The starting design is a 118-residue nanobody (VHH) that sits against a largely helical surface of the transcriptional antiterminator BglG from Bifidobacterium longum. All structures and effects on binding described here are computed predictions, not laboratory measurements.

Target: MTGVIQQLLAVIESTYNIELDEHSVNVGRFITHLRYLFVRIHQHEQLSKEPEAIISSIMSSYAKASKCARLIASLIELRLDTMLTEDEVAYLTLHVARVTDQTNQNRSSDIPDHPRLAHMSQ

Starting design: QVQLVESGGGMVQPGGSLRLSCAASGFVFSFSEMSWVRRAPGKGPEWVSTIDGHGNSTNYADSVKGRFTISRDNAKNTLYLQMNSLKPEDTALYYCAAEDVVNDEYHWGQGTQVTVSS

Here is the predicted structure of the unmutated complex.
């Protein structure tokens, strides 16, 4: 799984022409949400229950992130021999948008003992 | 408009049990990582537990492992915390927290008071 995560980060870096700091809080949160997705795939319990209108709205509101999310979804499907639901692609889209958004890098600092830090230490 | 409303707190003797609930609305609940955070009198906030959007990935603070169970019912947009073997040091105001991925924000409820004393 670690090798897949590195490939996914590289796709995002290439698509956005940026460098992601693997030690930053925002990249740590992105990796956490990737691991949640991998657990759902492994347990055959993918996200699938949101109304199509909500899913479509997410995909259309984040055009660049949705294009990137479809690329990383294809890589996940190949590496894990699975098919992602549209709900999971929308989930990825939101997290790609968040991890690539330079204007929001410091806005989550008010959460005490944020779960991403607790997960990473333990 | 995002709303998180905790309930189920109260006074209980040491060794007792309580089940907390958090009713959620105004965001995509099934995409949302949910957490319980508590604040004891005169103390800073302490993370208690986290559950991912589908409910199969959970984590707990060491101080509550084996005694507390986080769960969620996505059909009811509700988060739960089952608290067993309660100790006086569990006395705190317990908050529900939600990661709102669409708006890139964390939301908090008002909290529900848990008091564990003889």
């Amino acid at each position: 799984m670690t090798g897949v995560i590195q490939q996914l980060l590289a796709v995002i870096e290439s698509t956005y022409n940026i460098e992601l700091d693997e030690h930053s809080v925002n990249v740590g949160r992105f990796i956490t949400h990737l691991r949640y997705l991998f657990v759902r795939i492994h347990q055959h319990e993918q996200l699938s229950k949101e109304p199509e209108a909500i899913i479509s709205s997410i995909m259309s509101s984040y055009a660049k992130a949705s294009k990137c999310a479809r690329l990383i979804a294809s890589l996940i499907e190949l590496r894990l021999d699975t098919m992602l639901t549209e709900d999971e692609v929308a989930y990825l889209t939101l997290h790609v948008a968040r991890v690539t958004d330079q204007t929001n890098q410091n806005r989550s600092s008010d959460i005490p003992d944020h779960p991403r830090l607790a997960h990473m230490s333990q | 408009q995002v709303q998180l409303v905790e309930s189920g707190g109260g006074m209980v003797q040491p060794g007792g049990s309580l089940r907390l609930s958090c009713a959620a609305s105004g965001f995509v609940f099934s995409f949302s990582e949910m957490s319980w955070v508590r604040r004891a009198p005169g103390k800073g906030p302490e993370w208690v537990s986290t559950i991912d959007g589908h409910g199969n990935s959970t984590n707990y603070a060491d101080s509550v492992k084996g005694r507390f169970t986080i769960s969620r019912d996505n059909a009811k947009n509700t988060l739960y915390l089952q608290m067993n073997s309660l100790k006086p040091e569990d006395t705190a105001l317990y908050y529900c927290a939600a990661e709102d991925v669409v708006n890139d924000e964390y939301h908090w409820g008002q909290g529900t008071q848990v008091t564990v004393s003889s």

Numbering is sequential along each chain. In the binder's CDR1, F31 lies among target L47, A90, Y91 and L94, V28 and S30 meet target E50, and E33 hydrogen-bonds to target Y36. CDR2 covers target Y36, R40 and Q43, while CDR3 reaches target H33, L94, H95, R98 and N104. The framework rests against a target loop at I111, P112 and P115.

## Round 1: N56G

Predicted binding to the target under N56G is improved over the start, and the replacement is kept. In CDR2, N56 hydrogen-bonds to target Q43, whereas glycine only grazes target V39 and Q43. Lost contact does not explain a gain, but glycine may let the loop turn more comfortably.

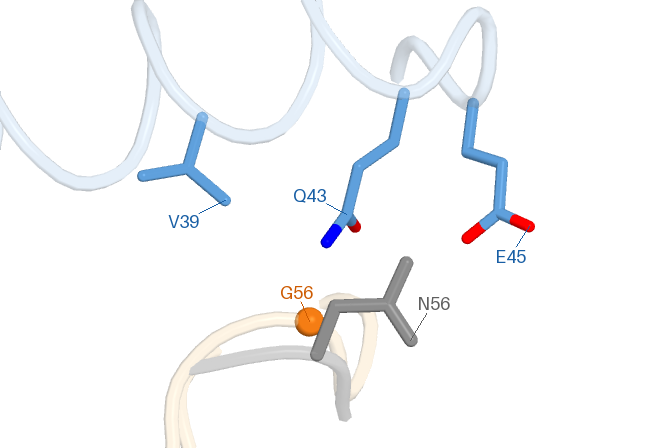
N56G near target V39, Q43 and E45, with the old side chain gray, the new residue orange and target residues blue. Only one of the repeated predictions is pictured each time, with dashes for its possible hydrogen bonds; the discussion ignores those that don't recur across predictions.

## Round 2: H54D

The H54D variant's modelled binding falls far short of the best design so far. In that design, H54 of CDR2 lies against target R40 and hydrogen-bonds to the side chain and backbone of target E45. Aspartate yields no reliable pose, perhaps because it confronts that glutamate with another negative charge.

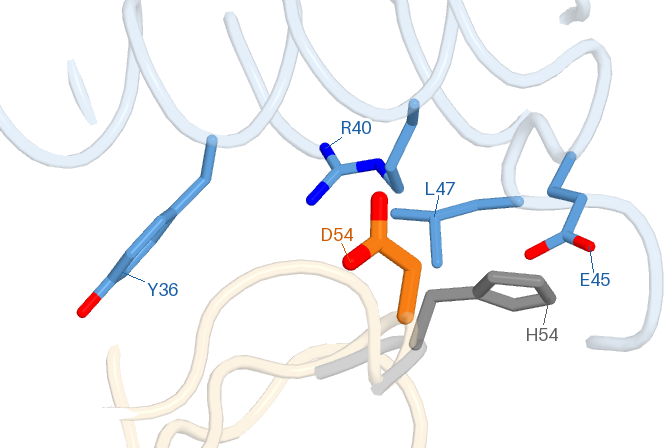
H54D laid onto the earlier pose, with target Y36, R40, E45 and L47.

## Round 3: D52R

By the model's reckoning, D52R makes a much weaker binder than the best design so far. D52 in CDR2 rests on target Y36 and forms a salt bridge with target R40. The variant cannot be placed with confidence, probably because arginine turns that attraction into repulsion.

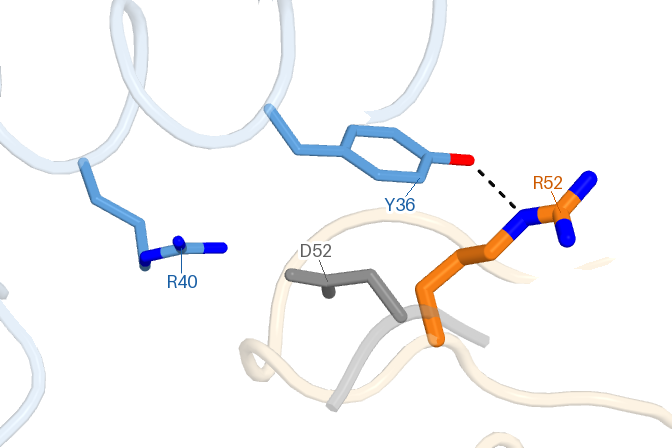
D52R beside target Y36 and R40.

## Round 4: H54E

The predicted affinity conferred by H54E trails that of the best design so far. Glutamate touches target R40 and L47 but gives up histidine's hydrogen bonds to target E45. The longer acid seems easier to accommodate than aspartate, though neither can serve as a hydrogen-bond donor.

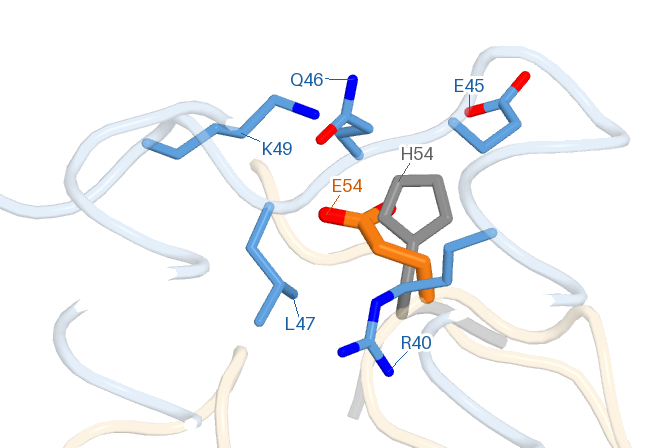
H54E near target R40, E45 and L47.

## Round 5: V101Y

Computed binding under V101Y is impaired relative to the best design so far. Tyrosine keeps this CDR3 position against target L94 and H95, reaches target R98, and hydrogen-bonds to target R29 and, through its backbone, target Y62. CDR1 gains packing too. However, binder E33 loses target Y36 and binder H54 loses a hydrogen bond to target E45, which may outweigh the additions.

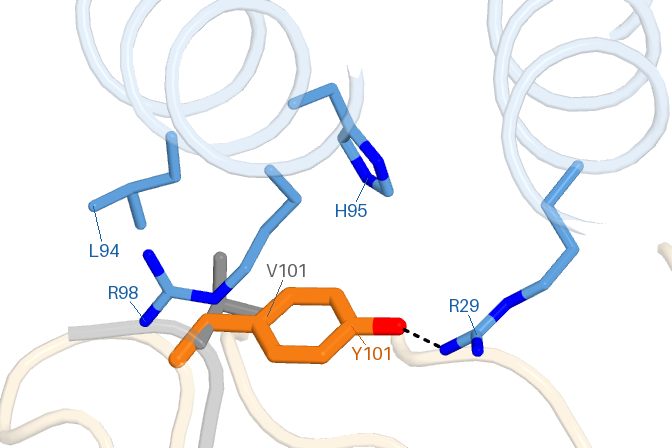
V101Y among target R29, L94, H95 and R98.

## Round 6: F29N

The F29N variant is expected to bind far less well than the best design so far. F29 has no lasting contact with the target, yet asparagine leaves the pose uncertain. Contacts cannot account for this; the aromatic ring may support CDR1 from within.

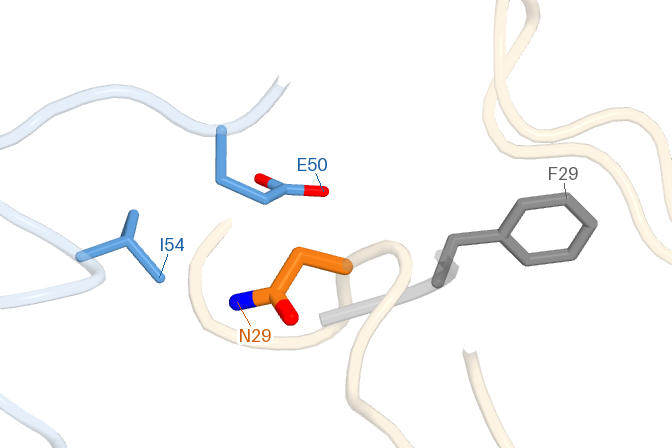
F29N with target E50 and I54.

## Round 7: H54Y

The model rates H54Y a weaker binder than the best design so far. Tyrosine stays against target R40, and binder E99 gains packing with target H33, but the bonds to target E45 disappear. A ring alone is apparently insufficient, and histidine's size and hydrogen-bond geometry seem to suit this spot.

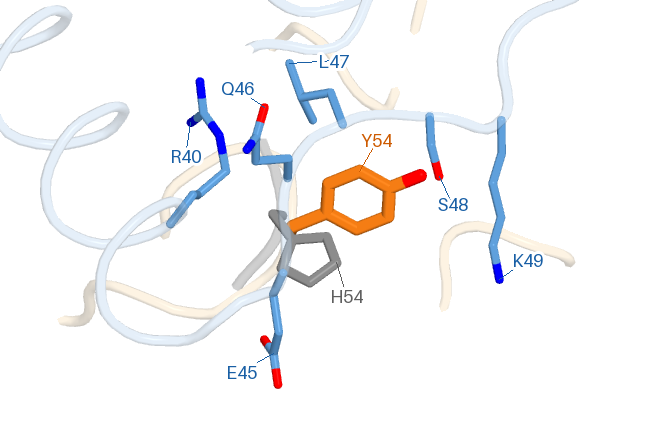
H54Y near target R40, E45 and L47.

## Round 8: F31Y

The computed affinity with F31Y roughly equals that of the best design so far, so F31 stays. Phenylalanine nestles among target L47, D87, A90, Y91 and L94. Tyrosine retains most of this, trades target A90 for E50 and hydrogen-bonds to target D87. The pose shifts, bringing binder W108 onto target M120 and binder D104 near the like-charged target D101, which may offset the new bond.

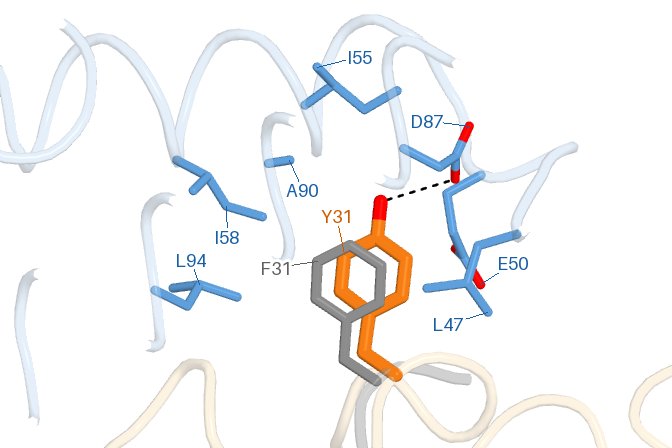
F31Y among target L47, E50, D87, A90 and L94.

## Round 9: F31N

Predicted binding under F31N is severely impaired against the best design so far. No dependable pose emerges. A small polar amide presumably cannot fill the largely hydrophobic patch around target L47, Y91 and L94 as either aromatic side chain does.

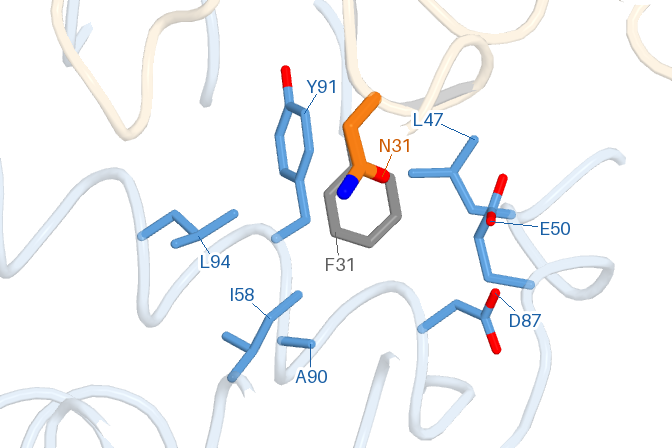
F31N laid onto the earlier pose, with target L47, A90, Y91 and L94.

## Round 10: D104Q

The D104Q variant outperforms the best design so far in modelled binding, and the replacement joins N56G. In CDR3, D104 forms a salt bridge with target R98 and a hydrogen bond with target N104. Glutamine simply lies against R98, while binder F31 gains contact with target E50. The benefit may come from removing a negative charge near target D101.

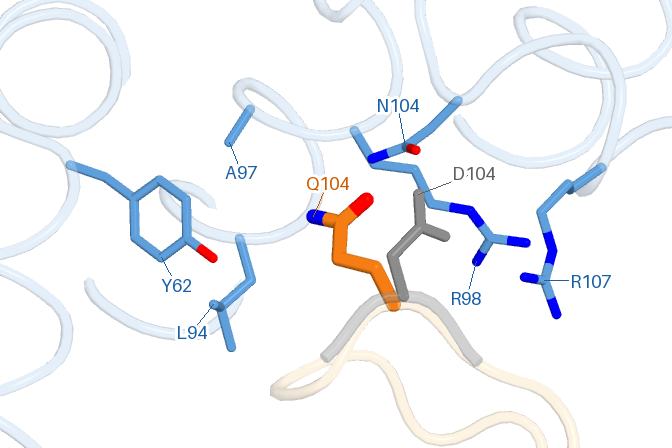
D104Q near target L94, R98 and N104.

## Round 11: S35N

By the model's estimate, S35N binds much more weakly than the best design so far. S35, at the end of CDR1, makes no persistent target contact, and the variant has no trustworthy pose. The contacts offer no explanation, though a larger side chain could crowd the nanobody itself.

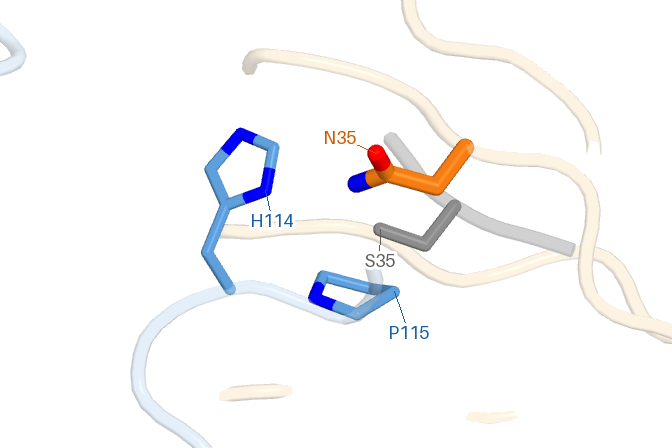
S35N with target H114 and P115.

## Round 12: S35L

The affinity expected from S35L lags far behind that of the best design so far. Unlike serine, leucine reaches the target, at M120, so direct contacts again leave the loss unexplained. With polar and hydrophobic replacements both costly, limited room is a plausible cause.

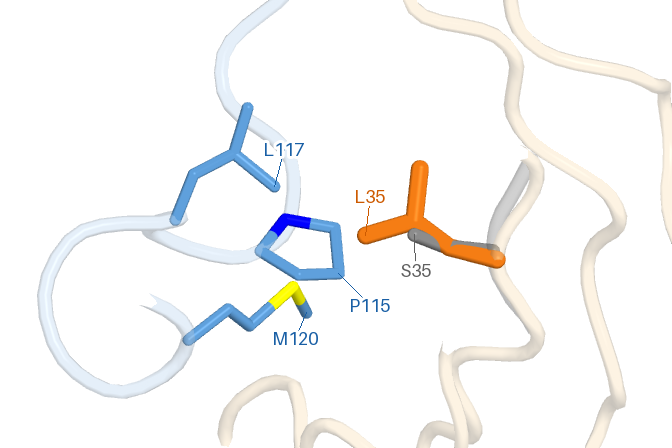
S35L near target P115, L117 and M120.

## Round 13: E99D

Computed binding under E99D is improved over the best design so far, and it is carried forward with N56G/D104Q. The shorter CDR3 acid keeps the salt bridges to target R29 and R98 but drops a hydrogen bond to target H33. Binder E33, V101 and V102 gain packing against target H33, R98 and L94, respectively, suggesting that the loops settle more snugly.

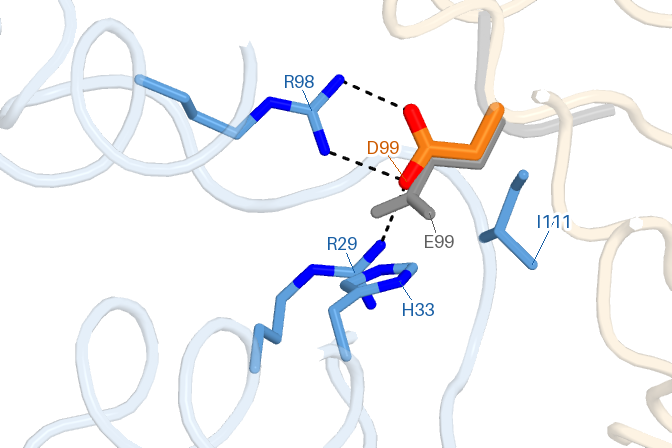
E99D among target R29, H33, R98 and I111.

## Round 14: D99T

In predicted binding, the D99T variant greatly underperforms the best design so far. Threonine has no charge with which to replace aspartate's pairing with target R29 and R98, and the model finds no convincing pose. Compactness alone does not appear to be enough.

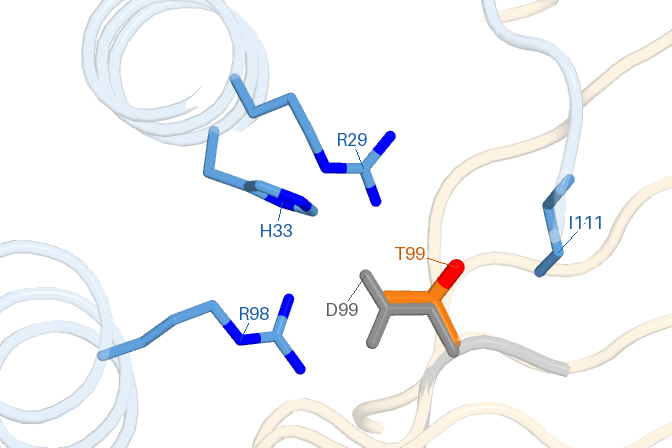
D99T laid onto the earlier pose, with target R29, H33 and R98.

## Round 15: D99W

The model judges D99W a far weaker binder than the best design so far. Tryptophan leans on target R98 without aspartate's salt bridges, and the nanobody moves. Binder F31 leaves target L47 and D87 for I55 and I58, while binder E33 loses its salt bridge to target R29. New packing seems a poor substitute for charge pairing.

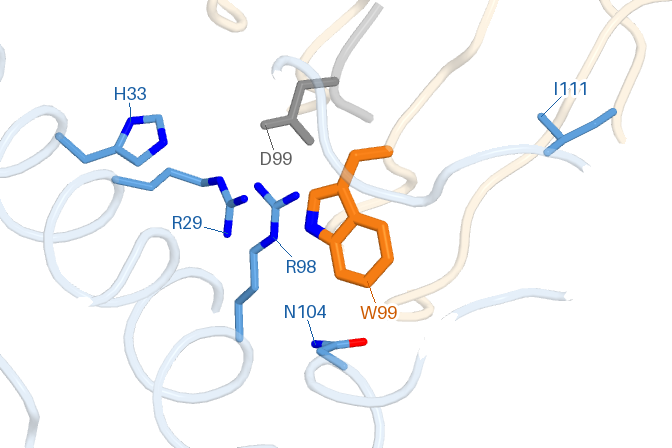
D99W near target R29, H33 and R98.

## Round 16: D99R

The modelled affinity with D99R is far below that of the best design so far. Where aspartate pairs with target R29 and R98, arginine finds no stable partner, probably because they repel it. The pose changes, and binder E33 loses its hold on target H33 and Y36.

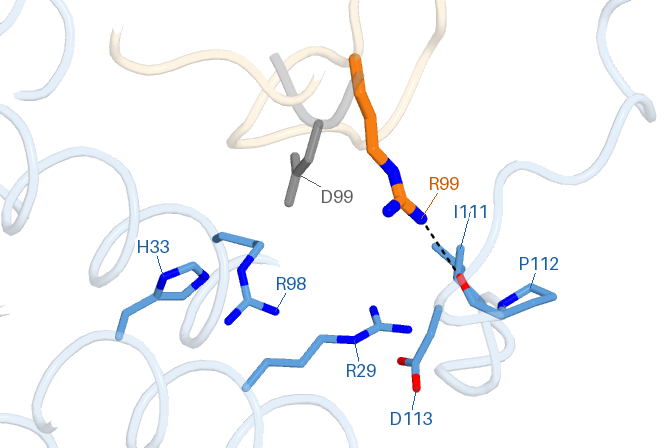
D99R with target R29, H33, R98 and I111.

## Round 17: D99Q

Expected binding under D99Q is sharply impaired compared with the best design so far. Glutamine holds no consistent target contact. In the altered pose, binder F31 trades target L47 for I55 and I58, and binder E33 loses target H33 and its hydrogen bond to target Y36. Since the similarly sized glutamate supports the salt bridges here, the missing charge is the likely cause.

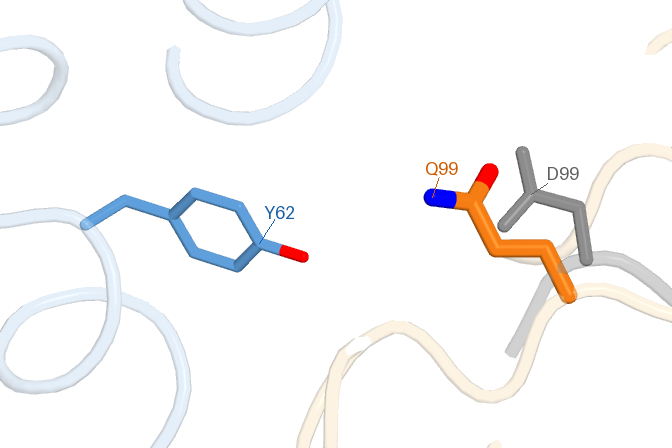
D99Q with the old binder laid onto the new pose, showing target Y62.

## Round 18: V28E

The V28E variant's computed binding is much poorer than that of the best design so far. V28 in CDR1 rests against target E50, so glutamate puts like charges together, although it also touches target I54. The repulsion may unsettle the wider interface, as binder F31 loses target L47 and D87 and binder V102 loses target L94.

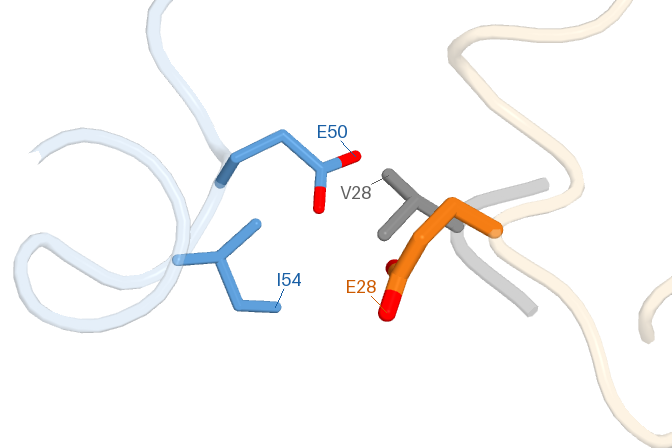
V28E beside target E50 and I54.

## Round 19: Q104E

By the model's reckoning, Q104E makes a much weaker binder than the best design so far. In that design, Q104 hydrogen-bonds to target R98 and the backbone of target L94. Glutamate instead bonds to target Y62 and sits near target D101, while binder V102 and Y106 lose target L94 and I111, respectively. Both acids fare worse than glutamine here, which points to charge repulsion.

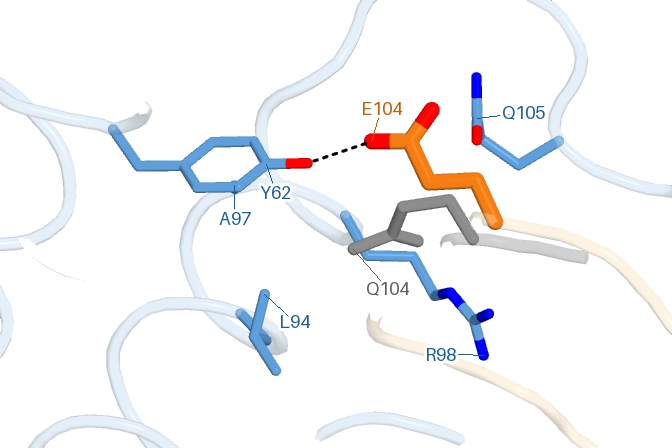
Q104E near target Y62, L94 and R98.

## The best design overall

The highest-ranked variant is N56G/E99D/D104Q. It is predicted to bind far better than the start, with a confidently modelled interface.

Final design: QVQLVESGGGMVQPGGSLRLSCAASGFVFSFSEMSWVRRAPGKGPEWVSTIDGHGGSTNYADSVKGRFTISRDNAKNTLYLQMNSLKPEDTALYYCAADDVVNQEYHWGQGTQVTVSS

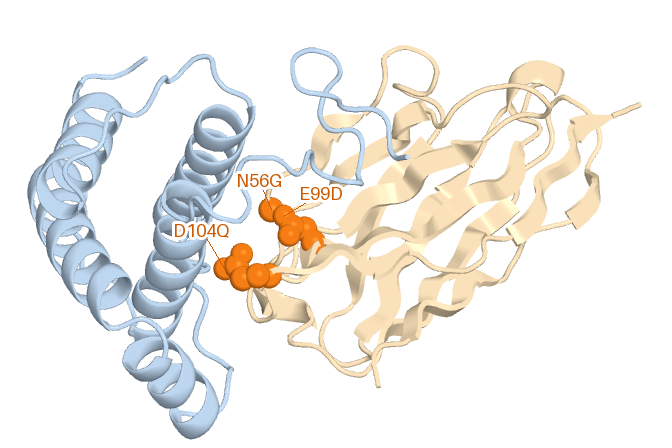
The final complex, with the target pale blue, the binder pale orange and side chains that differ from the start as orange spheres.

## What this target wants

The predictions favor an aromatic residue at binder position 31, phenylalanine or tyrosine, against target L47, Y91 and L94. They also favor aspartate at 52, facing target R40, and an acid at 99, preferably aspartate, pairing with target R29 and R98. Binder E33 and the contacts of binder W47, Y106 and W108 with the target loop complete much of the interface, though these positions are untested.

Among the residues compared, the model prefers histidine at binder position 54 for target E45, glycine at 56, valine at 101 against target L94 and H95, and neutral glutamine at 104. It disfavors acids at 28, 54 and 104, which lie near target E50, E45 and D101, as well as reversing the charge at 52 or removing the acid at 99. It also favors keeping binder F29 and S35, where every replacement tried carries a large predicted cost even though neither residue steadily touches the target.